The target, a restriction endonuclease or possibly one domain of it, had this sequence: MPIKKISFSEQKPFIELADKMLSLNERLKEIQDDLAEKARIEKEIRETDKEIDKLVYELYGLAEGEIKIVEES

The starting design, a 72-residue minibinder, had this one: SSELKEILIMTFVKITIITVLFNPEAISKESVKTTFGELLEKVKKNLGPKSTRRAKNLLTIAFKIFEKLKSQ

Computed backbone of the complex, before any changes:
Amino acid sequence: MPIKKISFSEQKPFIELADKMLSLNERLKEIQDDLAEKARIEKEIRETDKEIDKLVYELYGLAEGEIKIVEES
Amino acid sequence: SSELKEILIMTFVKITIITVLFNPEAISKESVKTTFGELLEKVKKNLGPKSTRRAKNLLTIAFKIFEKLKSQ
């Protein structure tokens, strides 16, 4: 695998989480009177946000580490 | 609510970062700089200083990675 194409083959989980976040927001806008379902969706939005953060930090760690190794050799 | 607004705006920042870093050859350094600047301004206009600092940190790291990938 070429170095400049650092393994972003795992981009699909980011795309799926982003799509999920957008879908949850749209569902939230559609719900008027079901407070329990509204609360469940809001919780899922917060949990999805934490998952996205985890993947961003993992992406930064992997990409930064590989760049550092190349530059030091 | 304001928490959800923050989450959604910050999600947009994170998605943009991922999109840029996935295919750095498809976008110029100048375009990334402009796009990241506009994102930071959107955060500043819509959210408070804590969120702005977080967005700036995320975008700064992303730009450093982009420059390294682009220069290879």
């Amino acid at each position: 695998m070429p170095i400049k194409k650092i393994s972003f083959s795992e981009q699909k989980p980011f795309i799926e989480l982003a799509d999920k976040m957008l879908s949850l927001n749209e569902r939230l806008k559609e719900i008027q009177d079901d407070l329990a379902e509204k609360a469940r969706i809001e919780k899922e939005i917060r949990e999805t946000d934490k998952e996205i953060d985890k993947l961003v930090y993992e992406l930064y760690g992997l990409a930064e580490g590989e760049i550092k190794i190349v530059e030091e050799s | 609510s304001s928490e959800l607004k923050e989450i959604l705006i910050m999600t947009f920042v994170k998605i943009t970062i991922i999109t840029v870093l996935f295919n750095p050859e498809a976008i110029s350094k100048e375009s990334v700089k402009t796009t990241f600047g506009e994102l930071l301004e959107k955060v500043k206009k819509n959210l408070g200083p804590k969120s702005t600092r977080r967005a700036k940190n995320l975008l700064t790291i992303a730009f450093k990675i982009f420059e390294k990938l682009k220069s290879q």

The site was largely helical. The binder's first helix lay along a hydrophobic surface that included target Phe14, Met21, Ile45, Val56 and Leu59, bordered by the acidic Asp49 and Asp53. Its third helix gathered around target Tyr60. All structures and changes in binding described here were predicted by computation, and none was confirmed by measurement. Each step introduced mutations into the parent, the best binder up to that point.

The first step combined p.Glu25Gln and p.Leu58Thr. Binder Glu25, in a loop, had no steady contact, while Leu58 in the third helix made a backbone hydrogen bond to target Tyr60. The mutant was predicted to bind far less avidly than the parent and was discarded. It could not be placed reliably on the target. Threonine, short and β-branched, may have suited the helix poorly, although the two mutations were not separated.

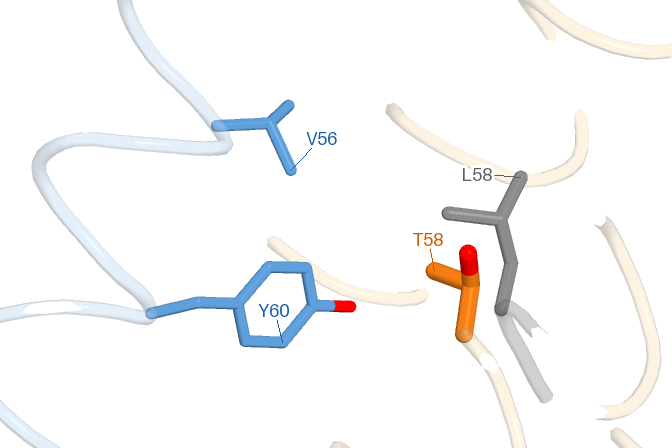
The p.Leu58Thr mutation near target Val56 and Tyr60, with the old side chain gray, the new one orange and target residues blue. Only one of the repeated predictions is pictured each time, with dashes for its possible hydrogen bonds; the text goes by what most predictions agree on, which may be fewer bonds.

Next, p.Ala62Tyr replaced a third-helix alanine that rested against target Tyr60. Following this mutation, the modelled binder bound much more weakly, and the parent was retained. No dependable complex emerged, probably because a phenol ring could not fit where a methyl group had sat.

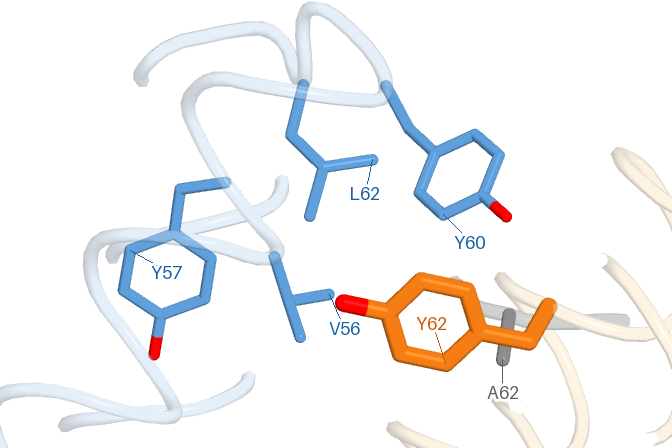
The p.Ala62Tyr mutation among target Val56, Tyr57, Tyr60 and Leu62.

The third step paired p.Leu4Gln with p.Lys68Glu. Binder Leu4 touched target Leu28 and Ile45, and Lys68 lay against target Ile67 and formed a salt bridge with Glu71. When introduced, the pair had little effect on predicted binding and was not kept. Gln4 met target Leu28 and Glu42, whereas Glu68 had no lasting partner. The salt bridge therefore appeared dispensable.

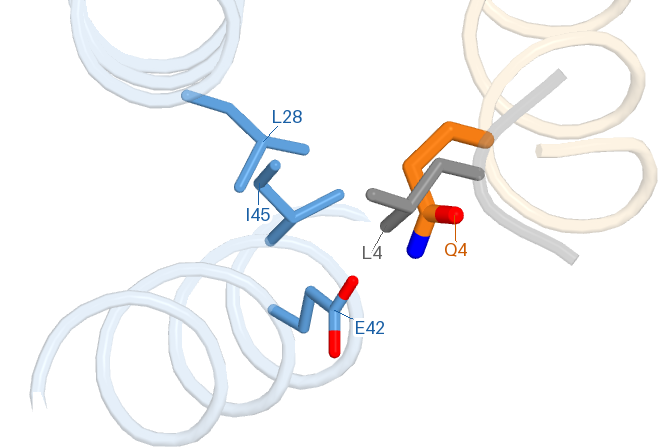
The p.Leu4Gln mutation beside target Leu28, Glu42 and Ile45.

The fourth step made p.Glu3Trp, p.Ile15Phe and p.Ile17Leu in the first helix. Glu3 formed a salt bridge with target Arg46, Ile15 touched target Ala18, and Ile17 touched target Tyr60. With these mutations, computed affinity rose, and the variant became the parent. Trp3 lay across target Glu42, Ile45 and Arg46, Phe15 reached target Phe14 and Ile15 as well as Ala18, and Leu17 stayed on Tyr60. Binder Arg54 also gained a hydrogen bond to target Tyr57. The aromatic rings plausibly buried more surface, though no single mutation could be credited.

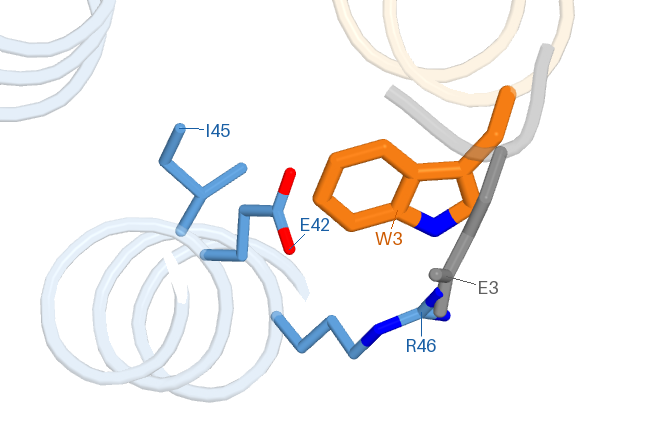
The p.Glu3Trp mutation against target Glu42, Ile45 and Arg46.

Then came p.Lys14Glu, p.Phe22Trp and p.Asn57Val. Binder Lys14 formed salt bridges with target Asp49 and Asp53 and leaned on Ile52 and Val56. Phe22 sat among target Ile6, Glu10, Gln11 and Phe14, and Asn57 had no regular contact. So edited, the binder was expected to bind much less strongly and was set aside. Its position on the target became uncertain. Placing a carboxylate beside two aspartates was a likely cause, but the bulkier tryptophan or the valine may have contributed.

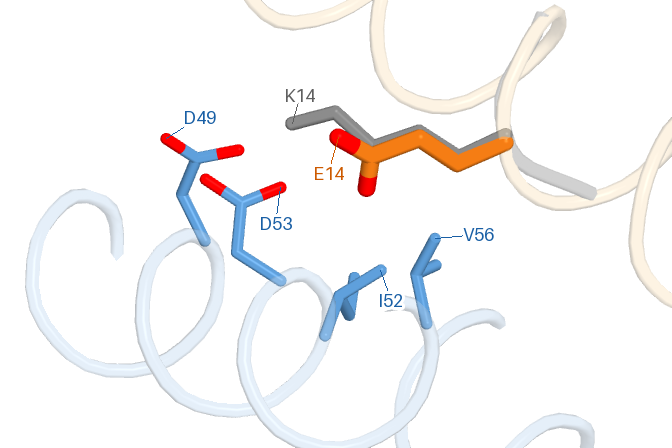
The p.Lys14Glu mutation, laid onto the parent's pose, with target Asp49, Ile52, Asp53 and Val56.

In the sixth step, p.Ile65Trp enlarged a third-helix residue that touched target Tyr60. In the model, this left the binder holding the target about as tightly, so the parent stood. Trp65 contacted target Met1 and Ile3 instead. Binder Leu17 gained a backbone hydrogen bond to Tyr60 while Leu58 lost its own, and Arg54 lost its bond to target Tyr57. Gains and losses seemingly cancelled.

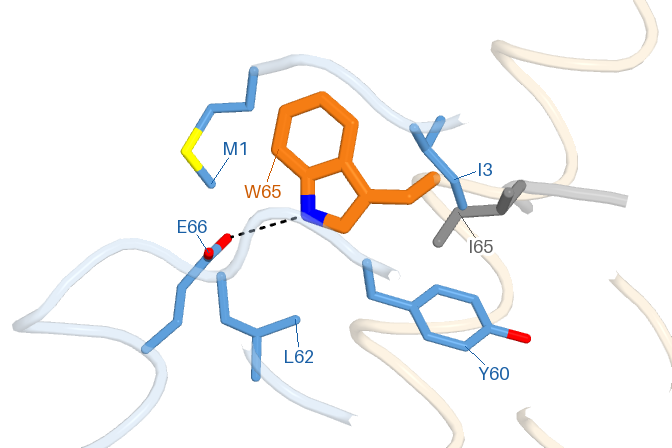
The p.Ile65Trp mutation with target Met1, Ile3, Tyr60, Leu62 and Glu66.

The seventh step joined p.Trp3Lys, p.Phe22Gln and p.Asn57Trp. Binder Trp3 covered target Glu42, Ile45 and Arg46, Phe22 adjoined target Ile6 and Phe14, and Asn57 still lacked a steady partner. This mutant was predicted to bind far less avidly and was dropped. No credible binding mode was found. Exchanging two interface rings for polar side chains probably removed useful packing, though the added tryptophan could also have interfered.

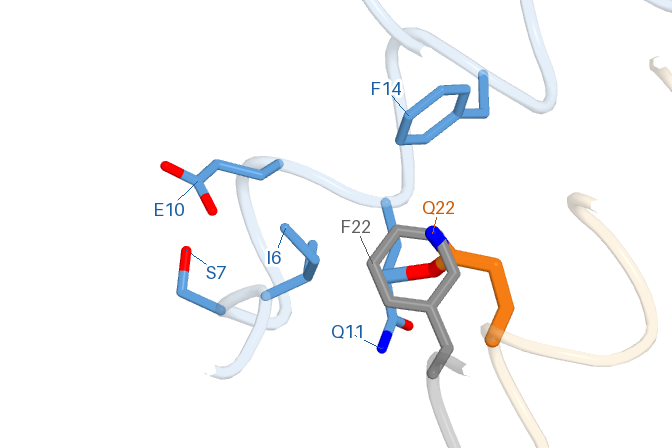
The p.Phe22Gln mutation near target Ile6, Glu10, Gln11 and Phe14.

Position 58 was then changed alone, by p.Leu58Phe. The leucine both packed against target Tyr60 and hydrogen-bonded to it through the backbone. After this mutation, computed binding was much weaker, and the leucine stayed. The complex was no longer well defined, suggesting that a rigid ring was hard to accommodate there.

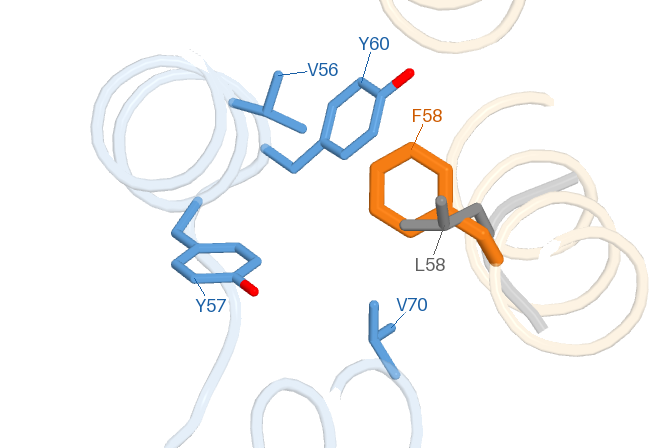
The p.Leu58Phe mutation among target Val56, Tyr57, Tyr60 and Val70.

In the ninth step, p.Ile7Phe altered a first-helix residue lodged between target Met21, Ile45 and Asp49. Its introduction severely impaired predicted binding, and it was rejected. The model gave no trustworthy arrangement of the two chains. Phenylalanine was perhaps too large or too flat for the space.

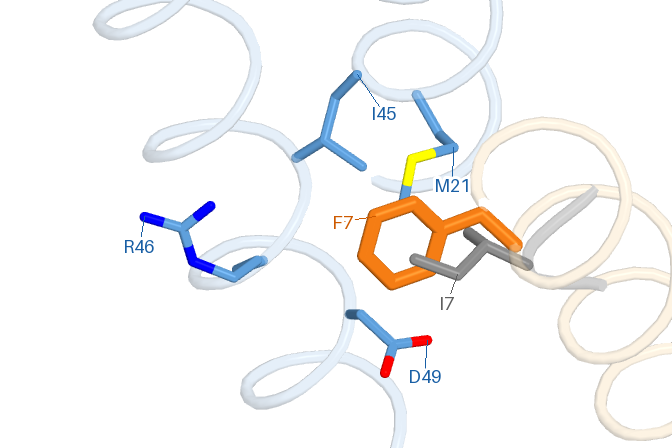
The p.Ile7Phe mutation with target Met21, Ile45, Arg46 and Asp49.

The tenth step combined p.Ile7Val, at the same site, with p.Leu21Ile and p.Gln72Ile. Binder Leu21 touched target Leu59 and Tyr60, and the terminal Gln72 hydrogen-bonded to the backbone of target Ile3. With all three in place, expected affinity fell sharply, and the parent was kept. Again the binder found no convincing placement. Valine may have underfilled position 7, but the new branching at 21 and the loss of the amide at 72 were also possible causes.

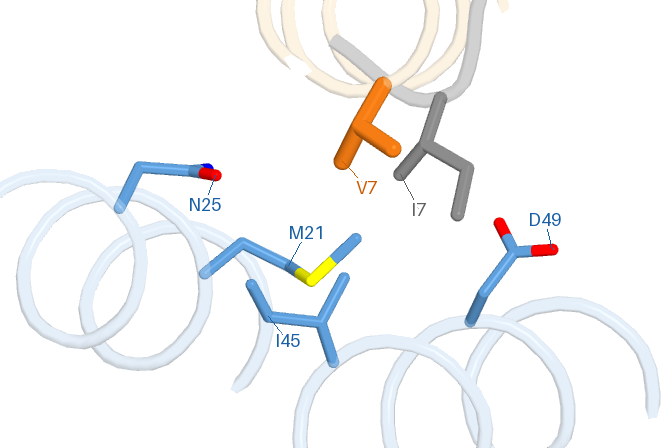
The p.Ile7Val mutation with target Met21, Asn25, Ile45 and Asp49.

Next were p.Phe15Val and p.Arg54Ala. Binder Phe15 spanned target Phe14, Ile15 and Ala18, while Arg54 formed a salt bridge with target Asp53 and a hydrogen bond with Tyr57. Edited this way, the binder was predicted to bind much less strongly and was not pursued. Val15 reached only target Phe14, and Ala54 merely grazed target Val70 and Ser73. New contacts elsewhere, including binder Lys50 on Ser73, apparently could not offset the lost packing and polar bonds.

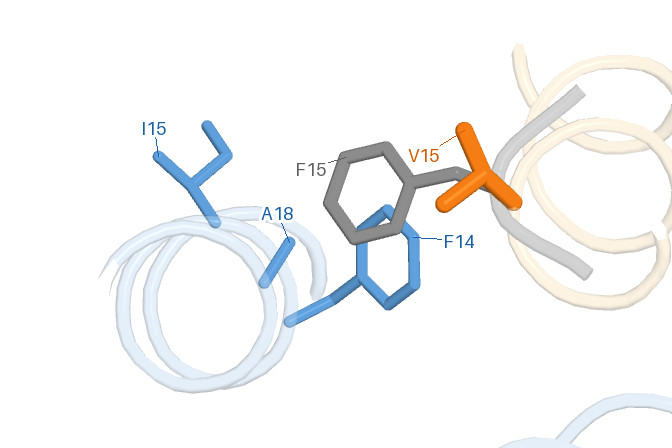
The p.Phe15Val mutation facing target Phe14, Ile15 and Ala18.

The twelfth step made p.Leu8Gln and p.Leu21Ala in the first helix. Leu8 lay against target Asn25, and Leu21 against target Leu59 and Tyr60. In the model, the pair left the binder gripping the target more tightly, and this became the parent. Gln8 only brushed target Asn25 and Lys29, while Ala21 kept both of the leucine's partners. Binder Leu4 gained target Leu28, Phe15 gained target Ile52, and Leu17 made a backbone hydrogen bond to Tyr60, although the hydrogen bonds from Arg54 and Leu58 disappeared. Alanine may have let the helix settle closer, and glutamine may have suited its polar neighbors, but neither was tested alone.

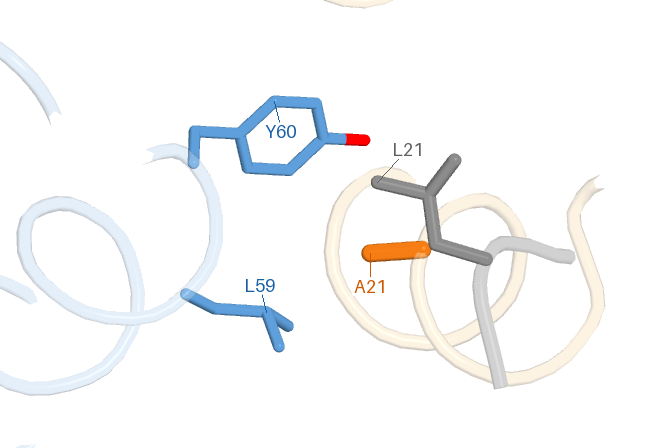
The p.Leu21Ala mutation beside target Leu59 and Tyr60.

In this parent, binder Leu58 rested on target Val70, and p.Leu58Ala shortened it. The mutant was expected to bind far less avidly and was abandoned. Ala58 still touched Val70, but binder Ile7 lost target Met21 and Asp49, and Arg54 lost Val70. The leucine's bulk may have helped to seat the whole binder.

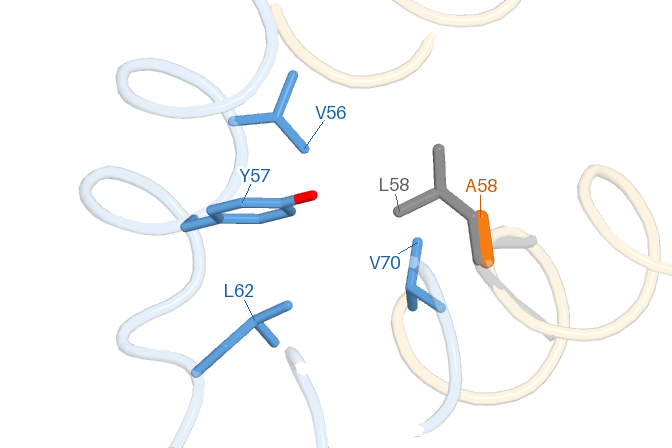
The p.Leu58Ala mutation with target Val56, Tyr57, Leu62 and Val70.

The fourteenth step, p.Leu58Met, gave the same leucine on target Val70 an unbranched replacement. Following it, the modelled binder bound more strongly and took over as parent. Met58 kept Val70. Binder Trp3, Leu4 and Ile18 gained target Leu28, Lys29 and Leu55, respectively, while Ile7 lost Asp49. Methionine probably supplied the reach that alanine and threonine lacked without the rigidity of phenylalanine.

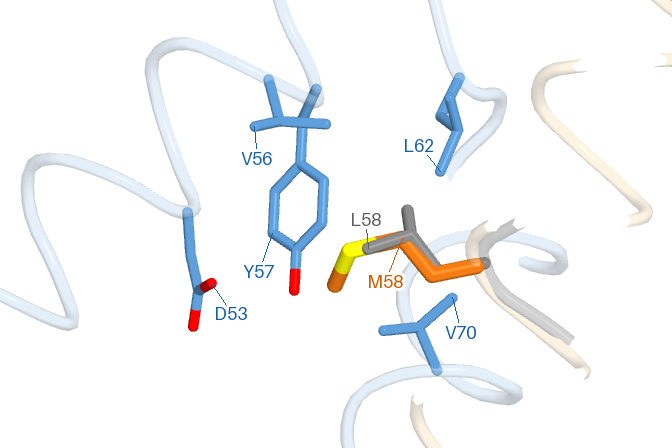
The p.Leu58Met mutation with target Asp53, Val56, Tyr57, Leu62 and Val70.

Then p.Phe22Leu, p.Ile61Leu and p.Phe63Ala were made together. Binder Phe22 touched target Ile6, Gln11, Phe14 and Leu59, Ile61 touched target Leu62 and Glu66, and Phe63 had no persistent contact. Their introduction scarcely affected predicted binding, and they were not adopted. Leu22 lost only Gln11, Leu61 retained Glu66, and Ala63 remained off the interface. Leucine seemed to preserve enough hydrophobic packing at position 22.

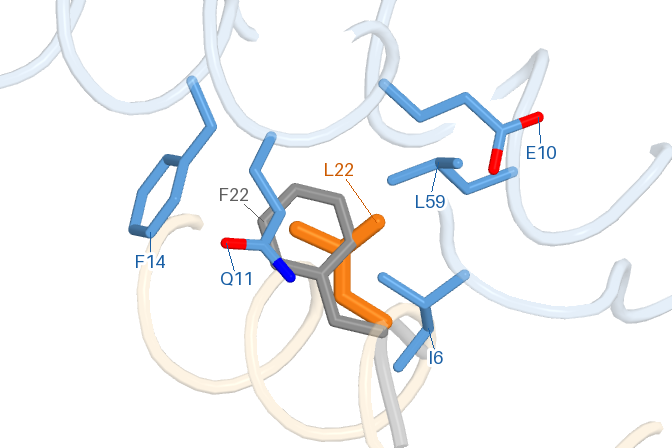
The p.Phe22Leu mutation among target Ile6, Glu10, Gln11, Phe14 and Leu59.

The sixteenth step paired p.Ala26Lys with p.Ile65Ala. Binder Ala26, in a loop, had no stable contact, and Ile65 lay on target Tyr60 and Leu62. With both mutations, computed affinity roughly held, and the parent was unchanged. Lys26 found no partner, and Ala65 kept only Tyr60. Together with the earlier tryptophan, this suggested that position 65 tolerated very different sizes.

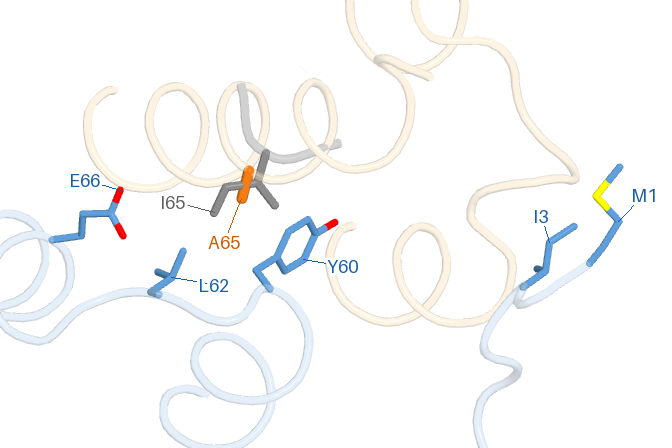
The p.Ile65Ala mutation with target Met1, Ile3, Tyr60, Leu62 and Glu66.

The best design came from the fourteenth step and carried p.Glu3Trp, p.Leu8Gln, p.Ile15Phe, p.Ile17Leu, p.Leu21Ala and p.Leu58Met. Its interface was modelled with confidence, and it was predicted to bind far better than the starting design. Its sequence was: SSWLKEIQIMTFVKFTLITVAFNPEAISKESVKTTFGELLEKVKKNLGPKSTRRAKNMLTIAFKIFEKLKSQ

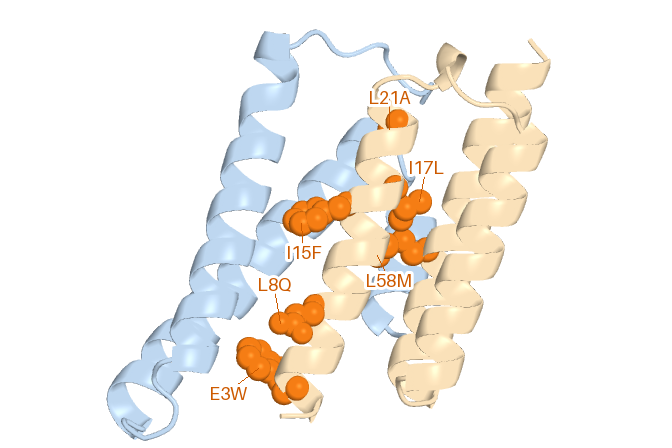
The final complex, with the target pale blue, the binder pale orange and side chains that differ from the start as orange spheres.

Overall, the predictions favored a first helix with aromatic residues at binder positions 3 and 15, covering target Ile45 and Phe14. Between them lay Ile7, against target Met21, and Lys14, whose positive charge matched target Asp49 and Asp53. Leu17, Ile18, a small Ala21 and phenylalanine or leucine at 22 completed the hydrophobic surface facing target Phe14, Leu59 and Tyr60. In the third helix, they favored flexible Met58 and long, polar Arg54 at target Val70, with a small Ala62 beside Tyr60. Binder positions 4, 65 and 68 appeared permissive.

The clearest things to avoid were aromatic rings at binder positions 7, 58 and 62, and alanine at 58. Less certainly, because they were tried only in combinations, the predictions also disfavored an acid at 14, polar replacements at 3 and 22, and shorter side chains at 7, 15 and 54.